Student: How does a binder cover a surface where greasy and aromatic side chains lie among charged ones, which are costly to strip of water? That is the problem at this mostly helical site on a tetratricopeptide repeat protein from Pseudomonadota.

The target sequence, possibly a single domain, is: QDDFEAVKWFRKAAEQGYAEAKFNLGLMYSKGRGVKQDDFEAVKWFRKAAEQGYAEAKFNLGLMYSKGRGVKQDDFEA

The starting 74-residue minibinder is: MSREEFRKRLYEIAREEAREGFKKGKYSLNISKEEFRERMKKRGLPVDDALLGFHYYAFKLYFKDEIERLKREQ

Here is the predicted structure of the unmutated complex.
């Protein structure tokens, strides 16, 4: 399945520091494509890409926070 | 070419190919990594050998997502 291969290649590139790959890996986790759906993993990878200045990751991280997905409830009551 | 410009062009090419395939009822991208690399080279987007797998699967993801978007718009 292409999704499994995509995750494998995105993970490899993400481990090498490519922000787009980290963002793509986050998308795969948020949607359960090629991996078991996991919002906490998605937020982790989006945050890593956002720290590198990847704008789409910043946007998606904000959406996760606004929906309370993959984040601790207490961290976002402010 | 910047990395951002490369990614933007790659994304737009995938959308273009998805739209063309959609018009013909072709909803999947059945090309090898080598065919992908040659197509990108012809478009002025030489793909680094070290990143071929990453870009190839990113391209297929963008294609698939555009096909799904087009199906929802029908």
């Amino acid at each position: 399945q292409d999704d499994f291969e995509a995750v494998k290649w995105f993970r490899k590139a993400a481990e090498q520091g490519y922000a787009e790959a980290k963002f793509n890996l986050g998308l795969m986790y948020s949607k359960g494509r090629g991996v078991k759906q996991d919002d906490f993993e998605a937020v982790k990878w989006f945050r890593k890409a956002a720290e590198q200045g990847y704008a789409e990751a910043k946007f998606n991280l904000g959406l996760m926070y606004s929906k309370g997905r993959g984040v601790k409830q207490d961290d976002f009551e402010a | 070419m910047s990395r951002e410009e490369f990614r933007k062009r790659l994304y737009e090419i995938a959308r273009e190919e998805a739209r063309e395939g959609f018009k013909k009822g072709k909803y999947s991208l059945n090309i090898s990594k080598e065919e992908f690399r040659e197509r990108m080279k012809k478009r002025g987007l030489p793909v680094d050998d070290a990143l071929l797998g990453f870009h190839y699967y990113a391209f297929k993801l963008y294609f698939k997502d555009e096909i799904e978007r087009l199906k929802r718009e029908q």

Tutor: The structures here are modeled, so every effect on binding is a prediction, not a measurement. Initially, the binder's helix 3 makes most of the contacts, with helix 1 contributing Arg7.

Student: What comes of changing the binder's phenylalanine 54 to isoleucine, lysine 64 to arginine and aspartate 65 to asparagine?

Tutor: Predicted binding is reduced, so the starting design remains the baseline. In helix 3, Phe54 nestles against target Phe10, Ala13, Glu20 and Ala21, while Lys64 and Asp65 form salt bridges with target Asp3 and Arg33. Losing a ring or a charge could matter, but the variant cannot be placed reliably.

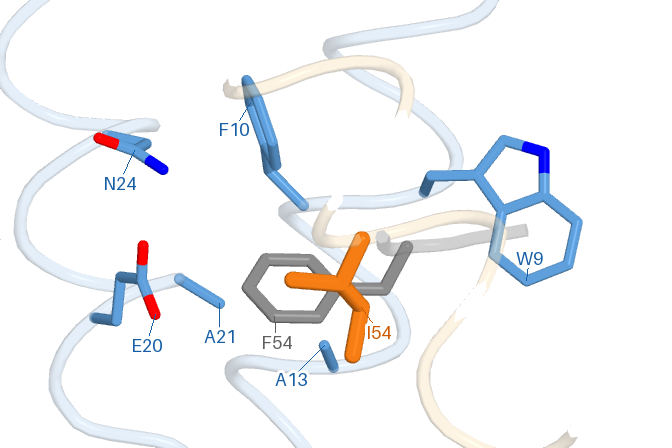
Phenylalanine 54 to isoleucine near target Phe10, Ala13 and Ala21, with the old side chain gray, the new one orange and target residues blue. Only one of the repeated predictions is pictured each time, with dashes for its possible hydrogen bonds; a bond that most other predictions lack is treated as absent in the text.

Student: And arginine 3 to histidine with alanine 58 to serine?

Tutor: The pair is predicted to be neutral and is not kept. His3, in helix 1, gains contact with target Tyr18, while position 58, in helix 3, trades packing against target Phe10 for a hydrogen bond to Asn24.

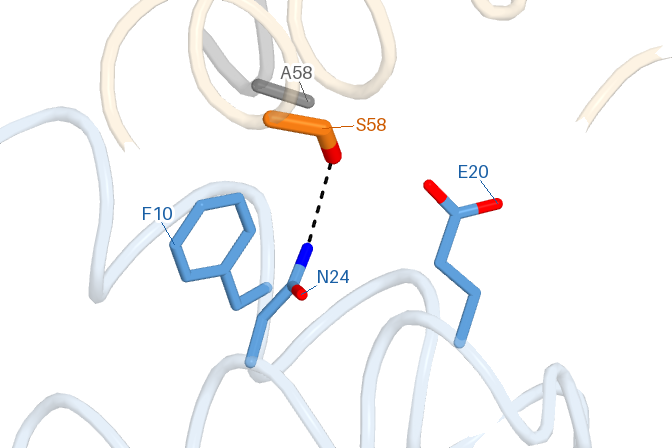
Alanine 58 to serine, with target Phe10, Glu20 and Asn24.

Student: What about arginine 3 to histidine, arginine 7 to methionine and tyrosine 57 to histidine?

Tutor: Predicted binding is greatly improved, and this becomes the baseline. Where Arg3 has no steady partner, His3 meets target Tyr18 and hydrogen-bonds to Glu20. Met7 retains target Glu20 but leaves Tyr54, and the binder's Tyr11 gains a hydrogen bond to target Glu56. His57, in helix 3, keeps tyrosine's contacts with target Glu5, Ala6, Trp9 and Phe10. No single substitution can take the credit.

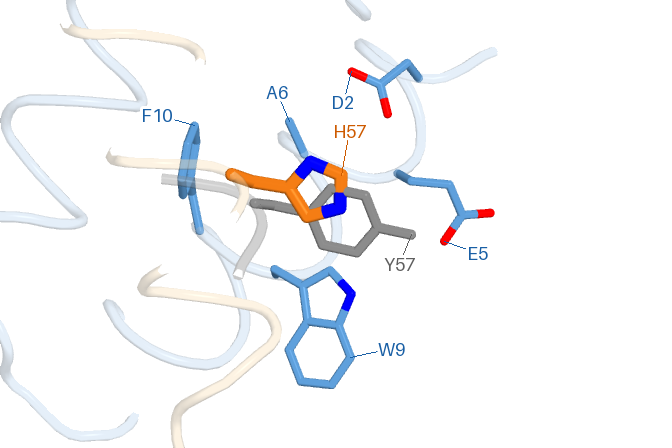
Tyrosine 57 to histidine, with target Glu5, Ala6, Trp9 and Phe10.

Student: How about lysine 60 to asparagine with leucine 61 to phenylalanine?

Tutor: The predicted effect is strongly negative. Asn60 gives up the salt bridge to target Asp2. Leu61 fits against target Phe10, Asn24, Leu27 and Met28, whereas the ring leaves Phe10 and Asn24 for Lys31 and Arg33. Either helix 3 change could be responsible.

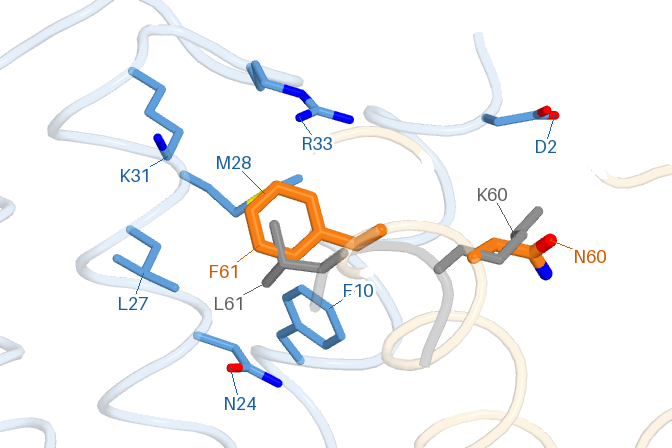
Lysine 60 to asparagine and leucine 61 to phenylalanine, with target Asp2, Phe10, Leu27 and Met28.

Student: And histidine 57 to glutamine alone?

Tutor: It is predicted to be very harmful. Glutamine still reaches target Ala6, Trp9 and Phe10 but loses Glu5, and binder Lys64 loses its packing against target Arg33. A flat ring probably fills this spot better than a flexible amide.

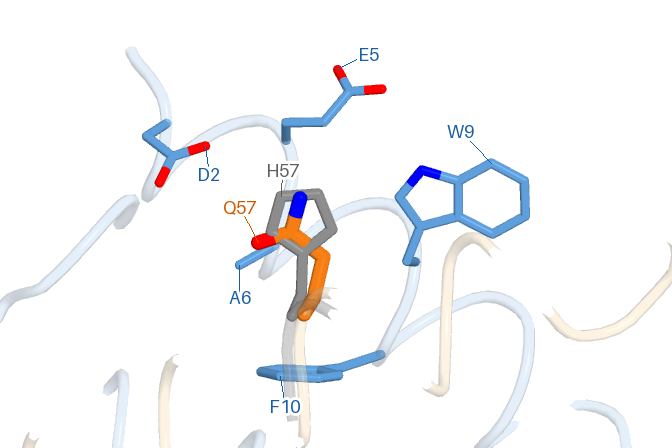
Histidine 57 to glutamine, with target Glu5, Trp9 and Phe10.

Student: What does leucine 61 to tyrosine do?

Tutor: Predicted binding is sharply reduced. Tyrosine keeps target Met28 and reaches Arg33, but abandons Phe10, Asn24 and Leu27. Binder His3 also loses target Tyr18. Phenylalanine shifts similarly, suggesting that aromatic rings fit poorly in leucine's space.

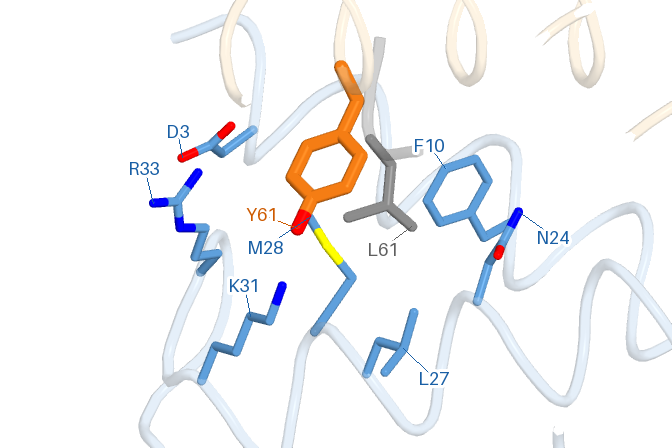
Leucine 61 to tyrosine, with target Phe10, Leu27, Met28 and Arg33.

Student: And tyrosine 11 to phenylalanine with glycine 53 to alanine?

Tutor: This trial is predicted to be deleterious. Ala53, in helix 3, rests against target Trp9, which glycine only grazes. Phe11, however, lacks the hydroxyl and loses both the hydrogen bond and the packing with target Glu56. That may be the cost, though neither substitution is isolated.

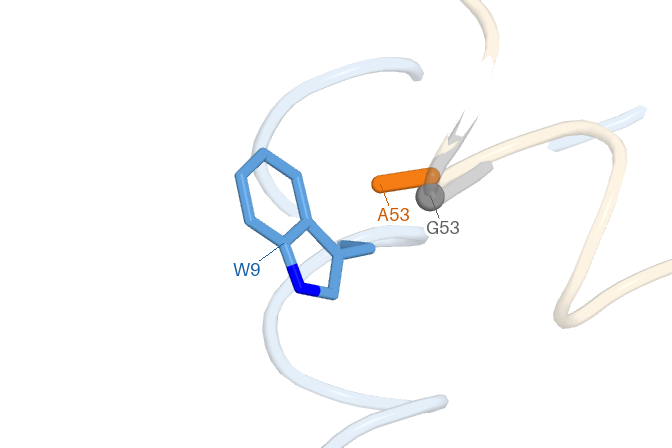
Glycine 53 to alanine, beside target Trp9.

Student: What of phenylalanine 54 to methionine, histidine 57 to isoleucine and tyrosine 62 to glutamine?

Tutor: Together they are predicted to be very harmful, with no dependable bound arrangement. Helix 3 loses the rings that meet target Phe10, plus the tyrosine that hydrogen-bonds to target Asn24. Their separate shares are unknown.

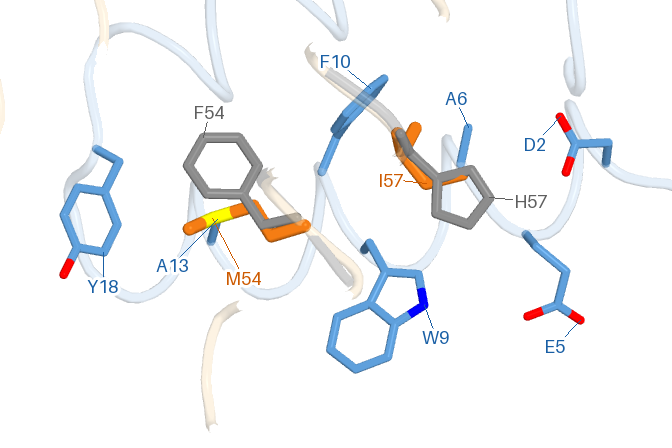
Phenylalanine 54 to methionine and histidine 57 to isoleucine, overlaid on the baseline pose near target Trp9, Phe10 and Ala13.

Student: And glutamate 68 to lysine?

Tutor: The predicted effect is strongly negative. This helix 3 glutamate forms a salt bridge with target Lys31, whereas lysine puts a positive charge near target Arg33. Attraction probably turns into repulsion.

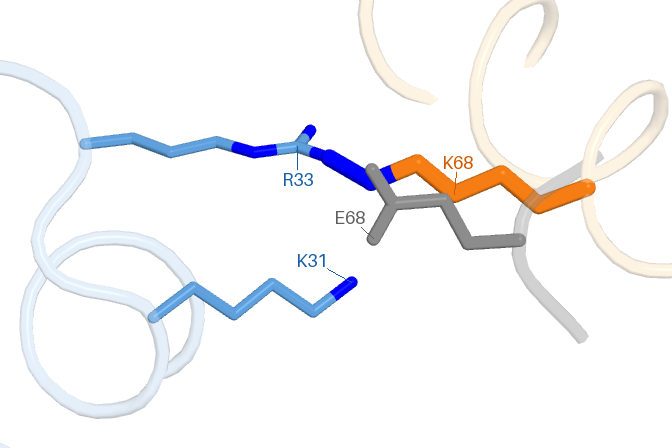
Glutamate 68 to lysine, with target Lys31 and Arg33.

Student: What about alanine 58 to serine by itself?

Tutor: It is predicted to be helpful and joins the baseline. Alanine only brushes target Phe10 and Asn24, while serine hydrogen-bonds to Asn24 with little added bulk. That seems to outweigh losing binder Tyr11's bond to target Glu56. The earlier neutral pairing suggests that the benefit depends on the surrounding sequence.

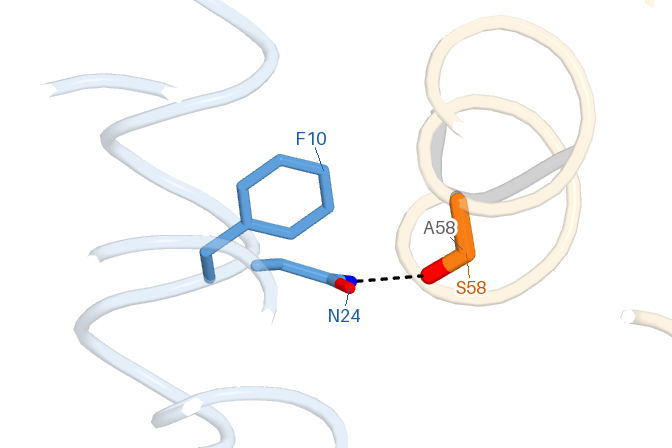
Alanine 58 to serine, with target Phe10 and Asn24.

Student: Then glutamate 4 to aspartate with serine 58 to methionine?

Tutor: Predicted binding is greatly reduced, and the binder's placement becomes uncertain. Glu4, in helix 1, only skims target Glu20, so the likelier cause is methionine, which cannot replace serine's bond to target Asn24 and may crowd the interface.

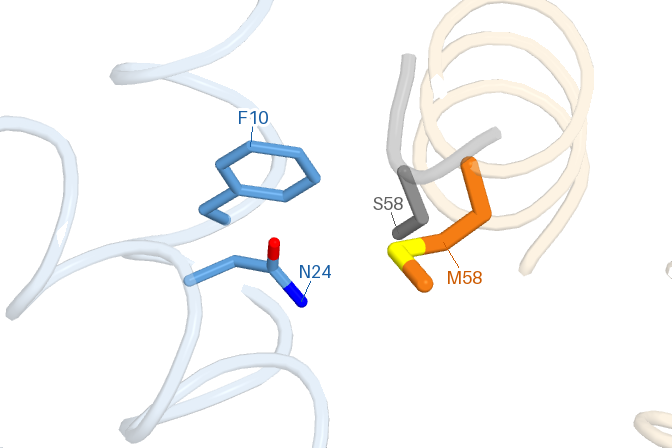
Serine 58 to methionine, with target Phe10 and Asn24.

Student: How do glycine 53 to isoleucine, serine 58 to phenylalanine and aspartate 65 to leucine fare?

Tutor: They are predicted to be highly deleterious, leaving no trustworthy complex to inspect. They add bulk near target Trp9 and remove polar partners for target Asn24 and Lys31, the latter paired with Asp65 in the baseline. Any of these could contribute.

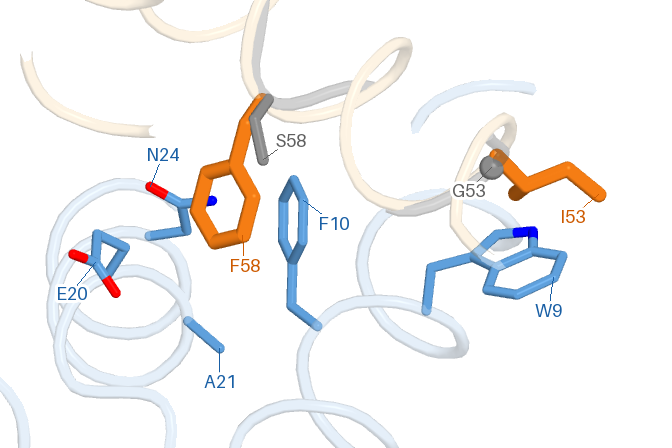
Serine 58 to phenylalanine and glycine 53 to isoleucine, overlaid on the baseline pose near target Trp9, Phe10 and Asn24.

Student: And tyrosine 62 to asparagine with lysine 64 to glutamate?

Tutor: Predicted binding is much reduced. Glu64 turns a like-charge encounter with target Arg33 into a salt bridge, but the short Asn62 loses tyrosine's packing against target Phe23 and Asn24, along with its hydrogen bond. That loss apparently dominates.

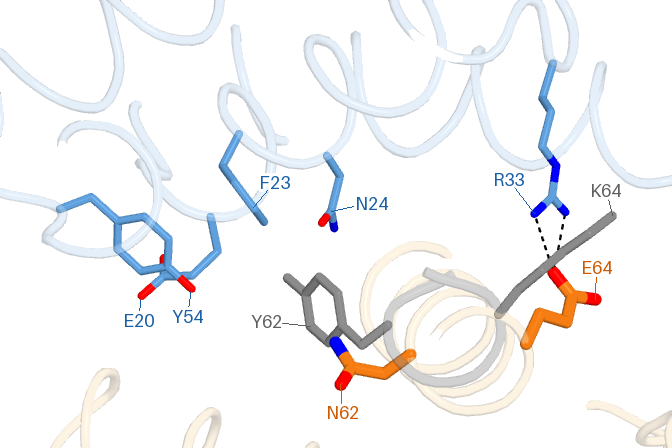
Tyrosine 62 to asparagine and lysine 64 to glutamate, with target Phe23, Asn24 and Arg33.

Student: What about glutamate 4 to serine with alanine 50 to lysine?

Tutor: The pair is predicted to be beneficial and enters the baseline. Before and after, position 4 hardly reaches target Glu20, and position 50, in helix 3, hardly reaches target Trp9. Binder Tyr11 regains its bond to target Glu56, but the substituted residues' own contacts do not explain the gain.

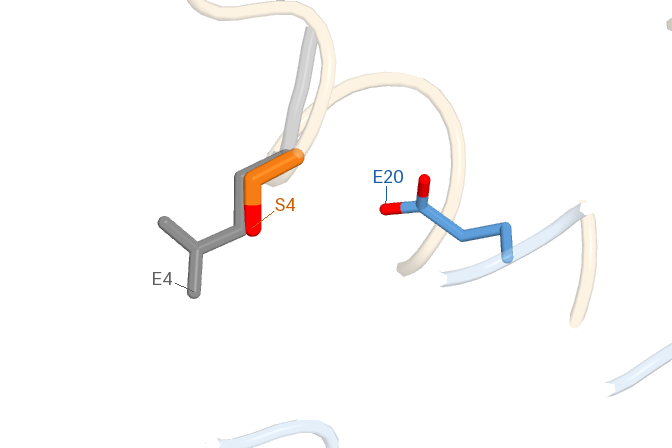
Glutamate 4 to serine, near target Glu20.

Student: And glycine 53 to alanine with lysine 64 to leucine?

Tutor: Predicted binding is essentially unchanged, so the baseline stays. Ala53 settles against target Trp9, and Leu64 touches target Arg33 without lysine's like charge. Tidier contacts bring no evident advantage here.

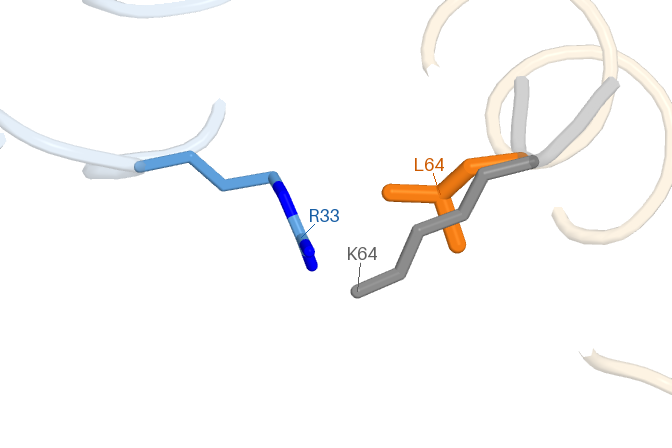
Lysine 64 to leucine, beside target Arg33.

Student: What follows from histidine 3 to aspartate, serine 58 to asparagine and lysine 64 to aspartate?

Tutor: The predicted effect is strongly negative, and the new contacts cannot be read reliably. Asp3 removes the ring against target Tyr18 and may repel Glu20, while Asn58 may be too large beside target Asn24. Any attraction between Asp64 and target Arg33 seems insufficient.

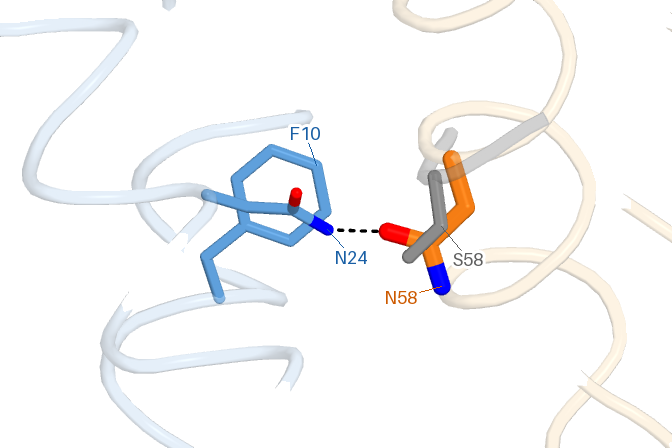
Serine 58 to asparagine, with target Phe10 and Asn24.

Student: Which design comes out best overall?

Tutor: The baseline that carries His3, Ser4, Met7, Lys50, His57 and Ser58, whose predicted binding is greatly improved over the start, with a confidently modeled interface.

Its sequence is: MSHSEFMKRLYEIAREEAREGFKKGKYSLNISKEEFRERMKKRGLPVDDKLLGFHYHSFKLYFKDEIERLKREQ

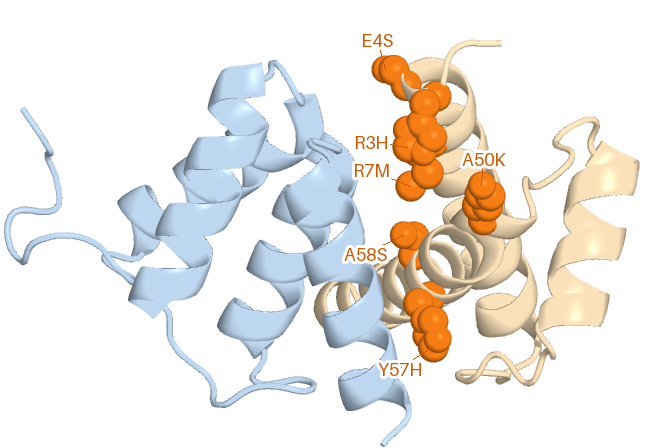
The final complex, with the target pale blue, the binder pale orange and side chains that differ from the start as orange spheres.

Student: So what does this target want from a binder?

Tutor: The predictions favor a closely fitted helix 3, with Phe54 and the compact His57 ring around target Phe10, and aliphatic Leu61 against target Leu27 and Met28. Small, polar Ser58 and aromatic Tyr62 hydrogen-bond to target Asn24. At the edges, they favor complementary charges: Lys60 for target Asp2, and Asp65 and Glu68 for target Lys31. Helix 1 adds His3, Met7 and Tyr11 against target Tyr18, Glu20 and Glu56, respectively.

The evidence is clearest at binder positions 57, 58, 61 and 68, where single substitutions favor serine at 58 and argue against glutamine at 57, tyrosine at 61 and a positive charge at 68. Combined substitutions suggest also avoiding anything larger than serine at 58, or losing the rings at 54 and 62.